# Reading a nanobody interface on rhamnulose-1-phosphate aldolase

The starting design is a 113-residue nanobody that sits against a largely helical patch of rhamnulose-1-phosphate aldolase from Actinomycetes. Every structure and outcome here is computed, not measured.

The target: MMNPQLDRFFEAVVDLCGDLYRLGWAENHAGNLSYRLSEDERRLFGEGDQRRTVTLDEPLPALAGESFLVTSAGSPFRLLVKEPRRHTGVIDMASDGGSYDIVWGLIGDRRPTSELPAHLRGHAERGVVDPENRVVLHCHPTHLVAMTHVHPLDEVAFTRALWATNSESILAIPEGIGLLPWMVCGTDTIGIESARKFREVSVVVWPYHGVLVGGRSLQAAMGMVESVDKAAETWLLSRGPEQHAIEEDQLRELAEEFDIHPPARFLSRS

The starting nanobody: QVQLQESGGGLVQAGGSLRLSCAASGNLYDLGAMGWYRQAPGKEREFVAAISVLGNTKYADSVKGRFTISRDNAKNTVYLQMNSLKPEDTAVYYCASAAFPYWGQGTQVTVSS

Backbone model:
Amino acid sequence: MMNPQLDRFFEAVVDLCGDLYRLGWAENHAGNLSYRLSEDERRLFGEGDQRRTVTLDEPLPALAGESFLVTSAGSPFRLLVKEPRRHTGVIDMASDGGSYDIVWGLIGDRRPTSELPAHLRGHAERGVVDPENRVVLHCHPTHLVAMTHVHPLDEVAFTRALWATNSESILAIPEGIGLLPWMVCGTDTIGIESARKFREVSVVVWPYHGVLVGGRSLQAAMGMVESVDKAAETWLLSRGPEQHAIEEDQLRELAEEFDIHPPARFLSRS
Amino acid sequence: QVQLQESGGGLVQAGGSLRLSCAASGNLYDLGAMGWYRQAPGKEREFVAAISVLGNTKYADSVKGRFTISRDNAKNTVYLQMNSLKPEDTAVYYCASAAFPYWGQGTQVTVSS
């Protein structure tokens, strides 16, 4: 029997994964999540029921001594909600960042997500950019992915299109989005390139595929994906020969009113 | 391949100051967040400080208020200003990229009582 605090933590994880599955954003084996545990949160898992050590090919010194909840490779989110100990686990990073121990969950010799290196590089970069960042999430938001097929893959133009669809998009994603060229997923290269985008933004779009997002909480990460996907849906539904959108000066008015500071490359300060 | 070279270590009395430098052979911006780590004899390497490309900083509790990390992207150099040094700060100090496995060779800092 889990203690009540651990149960509440897992209710949030299960709710997020279930919502992603029901939205069609984590179909089949798609979707993966990592959550950087505070010391207090890590203690909820105790000493663990086993230790399996995995050496990283390349050490990540910035993560030395950190702990993460991670989803399992090959695990559908629809099954995770029923058996979280089987489909999630806790890893403890070594003090030099060169290895990690699986100390809880991932029952039956399961492994962390095959995207773990991308998640860890993301946490390393986001943790310095925003020390409150706890989450890295990968999923397939339908309308955002659809938009990558029909909008130019230009980061500035793509961000501006999303912001101009409604008054709340720039408030929800004030940093804008990062946009990679198409590349093979599941490689170290896409992980490295995603981490480079995380230096300045929380939302990294993988054209024709999905998104990798950072966030301060499960709810914040989910909210950013929802906001970007709603904006993409609105953009797709409003395409046509006559089109009106929020203008540049109006985006500046929103930024001023809500005391947000979008990057100059996305919104000049004229 | 990018190389990192630490310098500025040495012997200093307790209460003194040192400034460490970490020179990168390539574009520092491309390395992302940069950090300082240290390893005392018989101990594991530990985090000291990190700085993002945008200038956000993070410090270990043991050095907060005494150490300051900074970066100069034009000079491809990261700095660690160490003030109010204690004998417990004695270690080899390493510079590293936060997201990539680039380590420097280390520079010795020895704080005498």

Residues are numbered sequentially along each chain, not by an antibody scheme. The binder's CDR1 reaches the target's E125, R199 and E200, while CDR2 covers the target's V128 and V129. CDR3 touches the target's R121 and I192, and framework residues Y37 and W103 rest on the target's P61. Each candidate is compared with the parent sequence, meaning the best design so far.

## 1. G32E and A96G

Are G32E and A96G worth making? Probably not, as binding is predicted to fall. The binder's G32, in CDR1, grazes the target's E125 and R199, and A96, in CDR3, rests on the target's P61. The candidate has no reliable pose. Glutamate may crowd the site, or glycine may give up useful packing, but the two effects can't be separated.

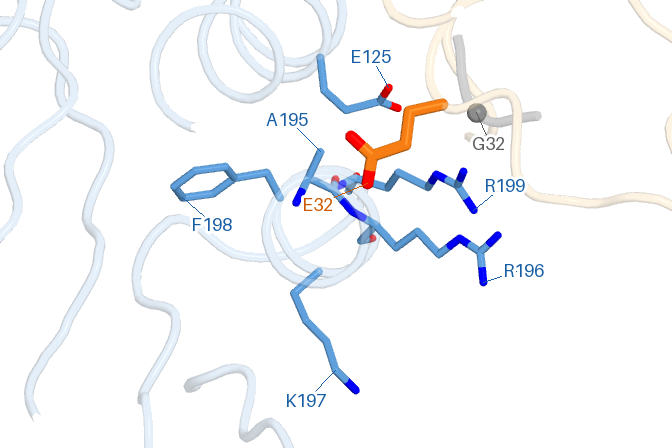
G32E overlaid on the parent's pose near target E125 and A195 to R199, with the old side chain gray, the new one orange and target residues blue. In every panel, a dashed line is a polar contact in that particular model; the discussion ignores those that don't recur across predictions.

## 2. L31D

Is L31D likely to harm binding? Yes, the prediction is unfavorable. L31, in CDR1, only brushes the target's R199. An aspartate near arginine sounds attractive, yet no convincing complex emerges. So slight a contact doesn't explain the loss, though leucine may help shape the loop.

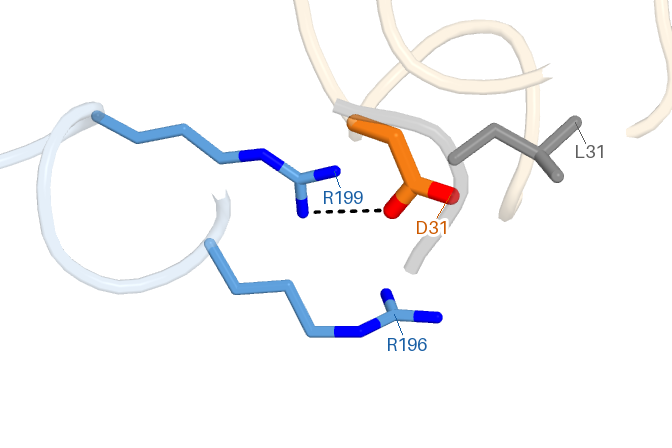
L31D beside target residues R196 and R199.

## 3. S52Y

Is the predicted effect of S52Y on affinity positive, negative or null? Negative. The small S52, in CDR2, lies against the target's V128 and V129. With tyrosine there, the binder's placement becomes uncertain, plausibly because there is little room for a larger side chain.

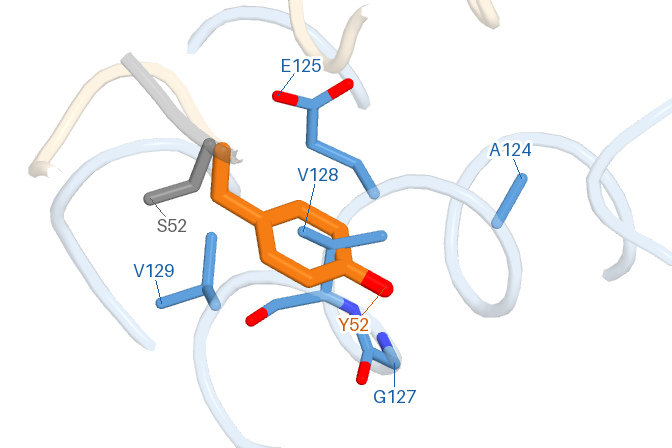
S52Y laid onto the parent's pose near target A124, E125, V128 and V129.

## 4. Y29E

Will Y29E let the binder engage the target more strongly? No, weaker binding is expected. Y29, in CDR1, hydrogen-bonds to the target's E200 and, through its backbone, to the target's R199. The candidate finds no dependable pose. Glutamate keeps the backbone but lacks the ring and hydroxyl, which may be what suit this spot.

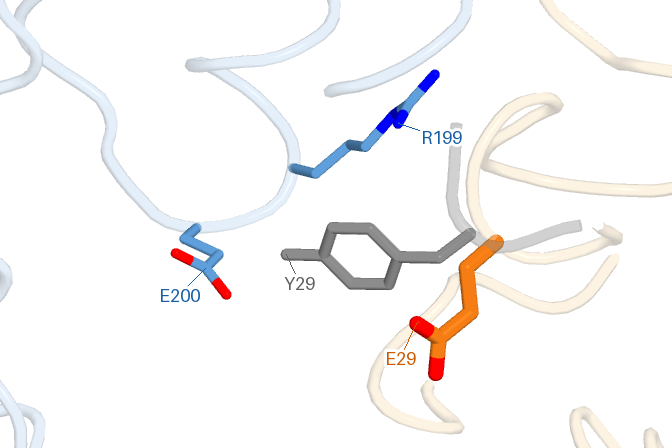
Y29E with target residues R199 and E200.

## 5. V53I

Suppose someone swaps in V53I: would that be an upgrade? No, it is a predicted downgrade. V53, in CDR2, leans on the target's R199. Isoleucine adds just one carbon, yet the docking becomes unreliable. The fit may be tight, but the contacts offer no clear explanation.

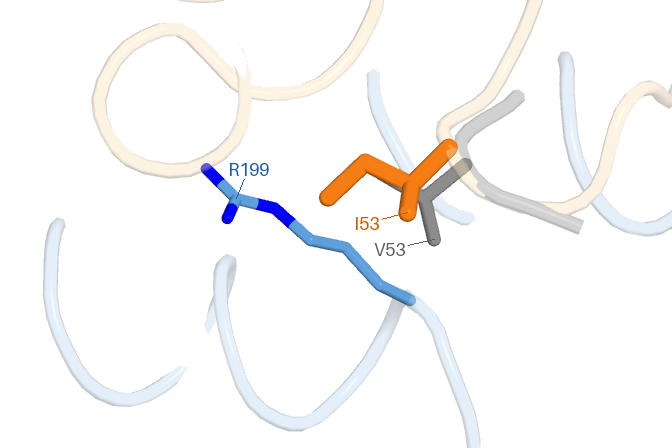
V53I next to target residue R199.

## 6. A50Y

Does the A50Y variant improve binding? No, it is computed to be a regression. A50, in CDR2, sets its methyl group against the target's V128. Tyrosine leaves the complex poorly defined, which suggests that an aromatic ring is too bulky here.

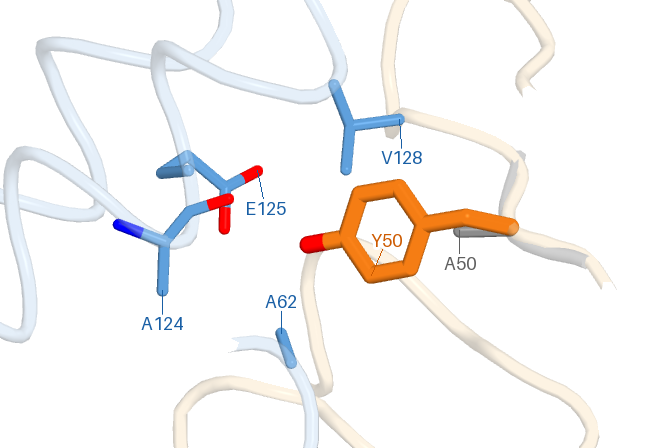
A50Y overlaid on the parent's pose among target A62, A124, E125 and V128.

## 7. L54Y and N56V

Is it worth trying L54Y with N56V? Probably not, since predicted binding drops. In CDR2, L54 touches the target's E200, while N56 sits against the target's V129 and hydrogen-bonds to its backbone. No trustworthy pose results. Valine's side chain can't make that bond and tyrosine needs more space than leucine, so either could be responsible.

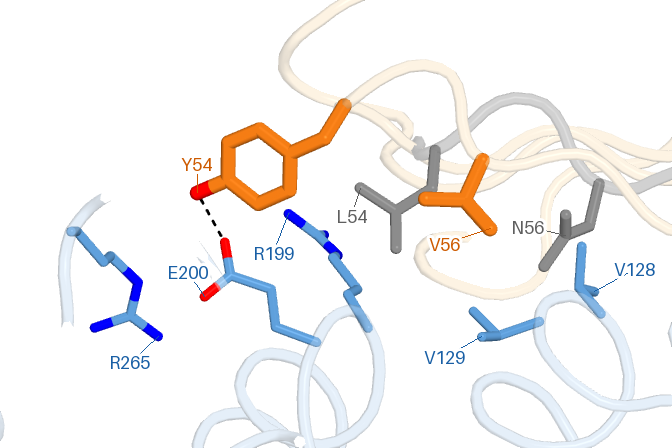
L54Y and N56V with target V128, V129, R199, E200 and R265.

## 8. A50F and A99Y

Are A50F and A99Y likely to hurt binding? Yes, they are predicted to. A50 meets the target's V128, and A99, in CDR3, makes a backbone hydrogen bond to the target's R121. With two rings replacing two methyl groups, the binder has no clear placement. That fits the crowding suspected for A50Y, although A99Y may contribute too.

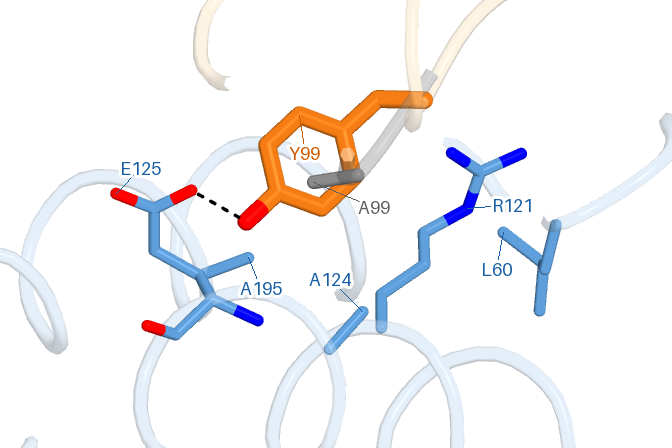
A99Y among target L60, R121, A124, E125 and A195.

## 9. D30S and A33P

Which way do D30S and A33P move affinity? Downward, by prediction. In CDR1, the backbone of D30 bonds to the target's R199, while A33 bonds through its backbone to the target's E125 and touches the target's V128. The new pose is uncertain. Proline has no backbone NH to donate, and serine removes a negative charge near arginine, so both are plausible costs.

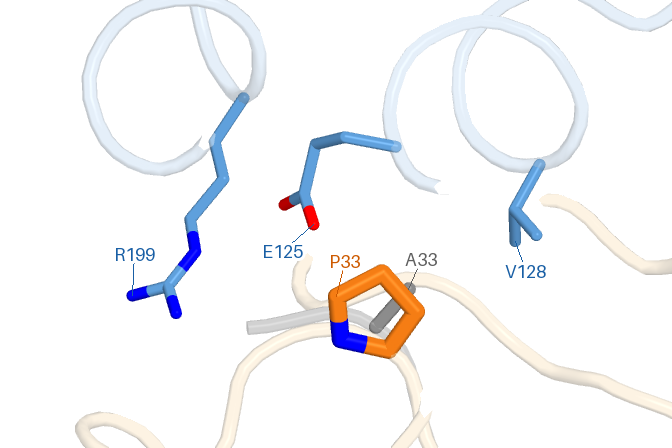
A33P near target E125, V128 and R199.

## 10. Y29K and A33G

Will Y29K and A33G tighten the binder's hold? No, the modelled hold is weaker. Lysine might seem a good partner for the target's E200, but no credible complex forms. As with Y29E, the tyrosine is gone, and glycine also removes the methyl that meets the target's V128. Neither change can be blamed alone.

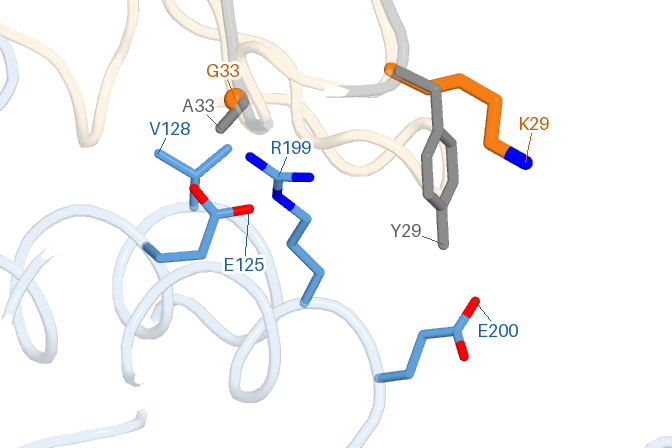
A33G and Y29K with target E125, V128, R199 and E200.

## 11. Y29Q and F100I

Would swapping in Y29Q and F100I be an upgrade? No, a downgrade is expected. Y29 bonds to the target's E200, and F100, in CDR3, lies on the target's I192. Without these two rings, the binder doesn't settle into a reliable pose. Acidic, basic and neutral replacements for Y29 have now all appeared in poorer candidates, hinting that tyrosine itself matters, though only Y29E stands alone.

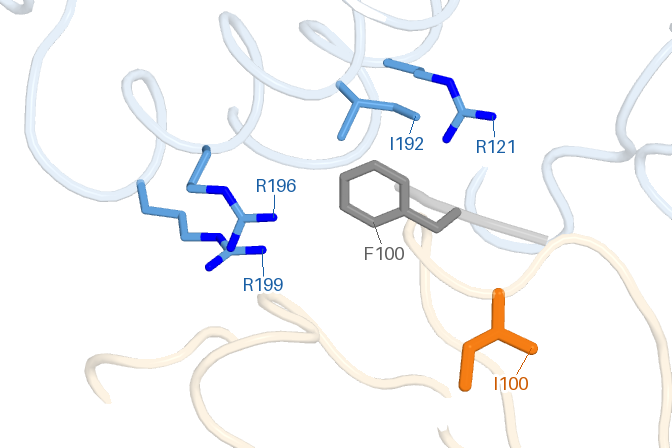
F100I near target R121, I192, R196 and R199.

## 12. A33S and F100Y

Do A33S and F100Y improve binding? Yes, the predicted improvement is large. Each adds a hydroxyl. S33 keeps the backbone bond to the target's E125 and the contact with the target's V128, and gains a second hydrogen bond to E125. Y100 still covers the target's I192, but now also packs against and hydrogen-bonds to the target's R196.

Elsewhere, the binder's D30 gains a salt bridge with the target's R199, while its E44, N56 and A96 lose packing against the target's S95, V129 and P61, respectively. The likely benefit is new bonds to charged target residues with little added bulk, though the credit can't be divided between the changes. Both carry forward in the new parent sequence.

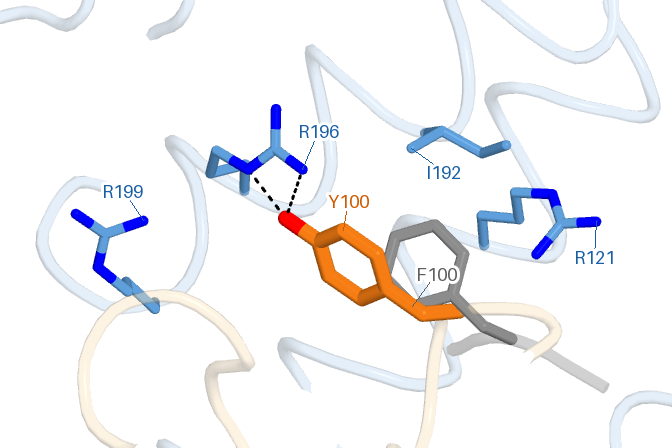
F100Y with target R121, I192, R196 and R199.

## 13. S33A and N56G

Are S33A and N56G worth a try? Probably not, as a steep fall in binding is predicted. Returning to alanine removes the hydroxyl that S33 offers the target's E125, and glycine removes the N56 side chain that bonds to the backbone of the target's V129. The pose becomes unreliable even with Y100 present. Either lost bond, or a floppier CDR2, could be the cause.

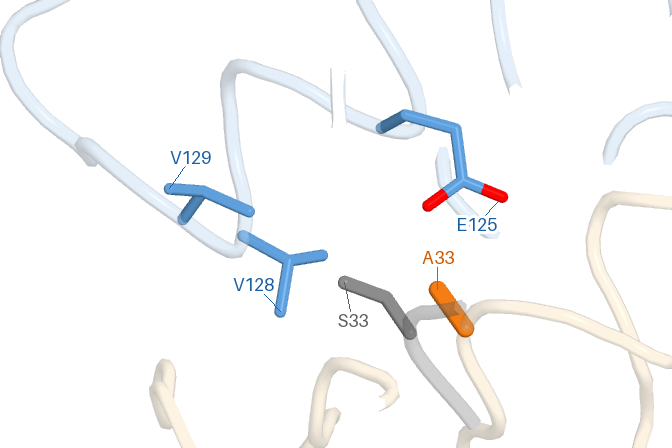
S33A beside target E125, V128 and V129.

## 14. G32K and I51Y

Is pairing G32K with I51Y likely to be harmful? Yes, and severely so in the prediction. G32 only skims the target's E125 and R199, and I51, in CDR2, makes marginal contact with the target's V128. No well-defined complex remains. Candidates with either charge at binder position 32 fare poorly, so size or loop shape may matter more than charge, but each carries a second change.

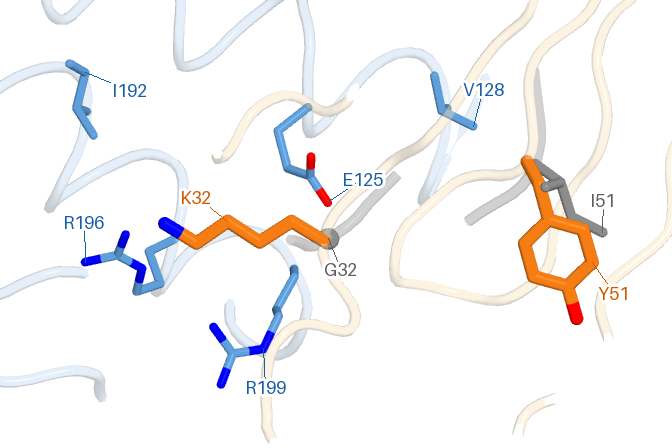
G32K and I51Y laid onto the parent's pose near target E125, V128, I192, R196 and R199.

## 15. S52I

Is the computed effect of S52I positive, negative or null? Strongly negative. Isoleucine looks like a natural match for the target's V128 and V129, which S52 touches, but it yields no dependable pose. Since tyrosine also scores poorly here, the position probably needs serine's small size or its particular hydroxyl geometry.

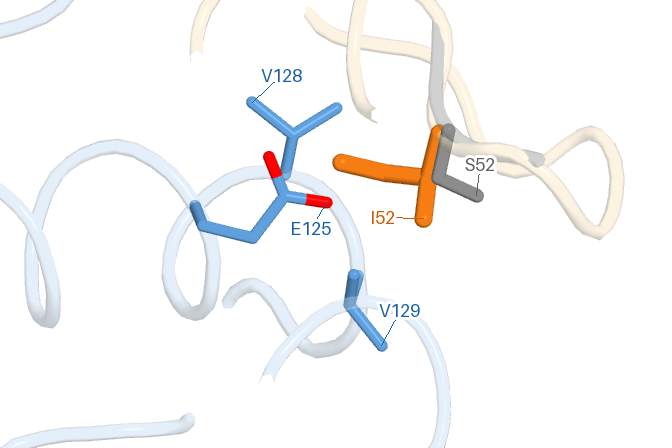
S52I overlaid on the parent's pose near target E125, V128 and V129.

## 16. A98I

Will A98I help the binder engage the target more strongly? Yes, stronger binding is predicted. A98, in CDR3, barely reaches the target's L60, A62, A124, E125 and V128. Isoleucine packs properly against A62, A124 and V128, apparently filling a nonpolar hollow that alanine leaves open. The binder's D30 also gains packing and a salt bridge with the target's R196, and its P101 now meets the target's I192. The change is kept.

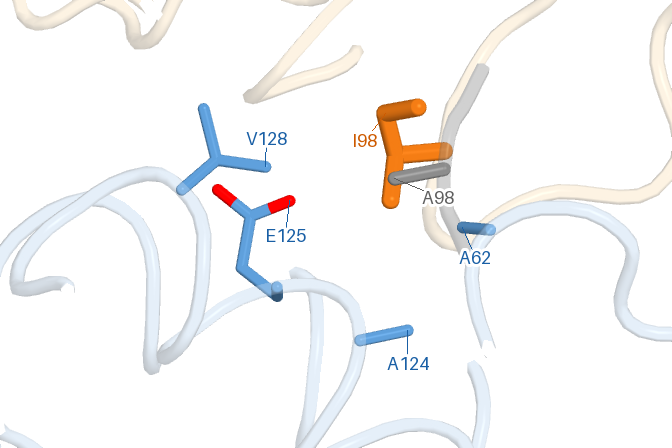
A98I among target A62, A124, E125 and V128.

## What this target wants

The best design carries A33S, A98I and F100Y. Its modelled interface is confident, and it is predicted to bind far better than the start.

The final sequence: QVQLQESGGGLVQAGGSLRLSCAASGNLYDLGSMGWYRQAPGKEREFVAAISVLGNTKYADSVKGRFTISRDNAKNTVYLQMNSLKPEDTAVYYCASIAYPYWGQGTQVTVSS

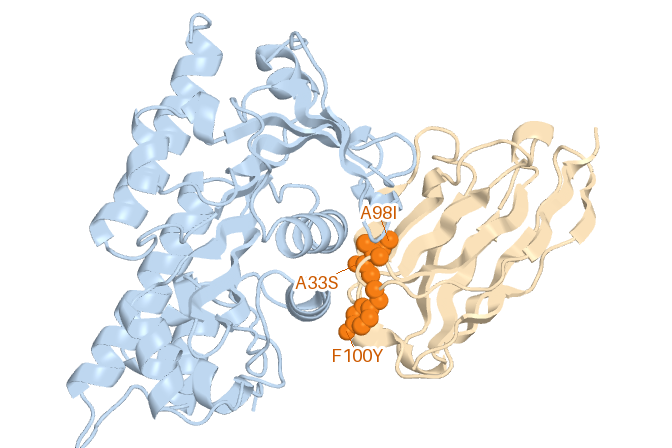
The whole final complex, with the target pale blue, the binder pale orange and side chains that differ from the start as orange spheres.

The predictions favor a nonpolar center ringed by polar bonds. At the center, the binder's I98 fills the space by the target's A62, A124 and V128, while the small A50 and S52 lie close against V128. Around it, the binder's S33 bonds to the target's E125, Y100 spans the target's I192 and R196, and Y29 reaches the target's R199 and E200. The acidic D30 pairs with both of those arginines. The binder's Y37 and W103 on the target's P61, and its K58 paired with the target's E66, persist throughout the kept designs but are never varied.

The predictions disfavor extra bulk at binder positions 50, 52 and 53, and the replacements tried for Y29 and L31. More tentatively, since the changes come in pairs, they argue for keeping G32 and N56 and avoiding proline or glycine at position 33. They favor hydroxyls within reach of the target's charged residues, and added hydrophobic bulk only where there is room for it.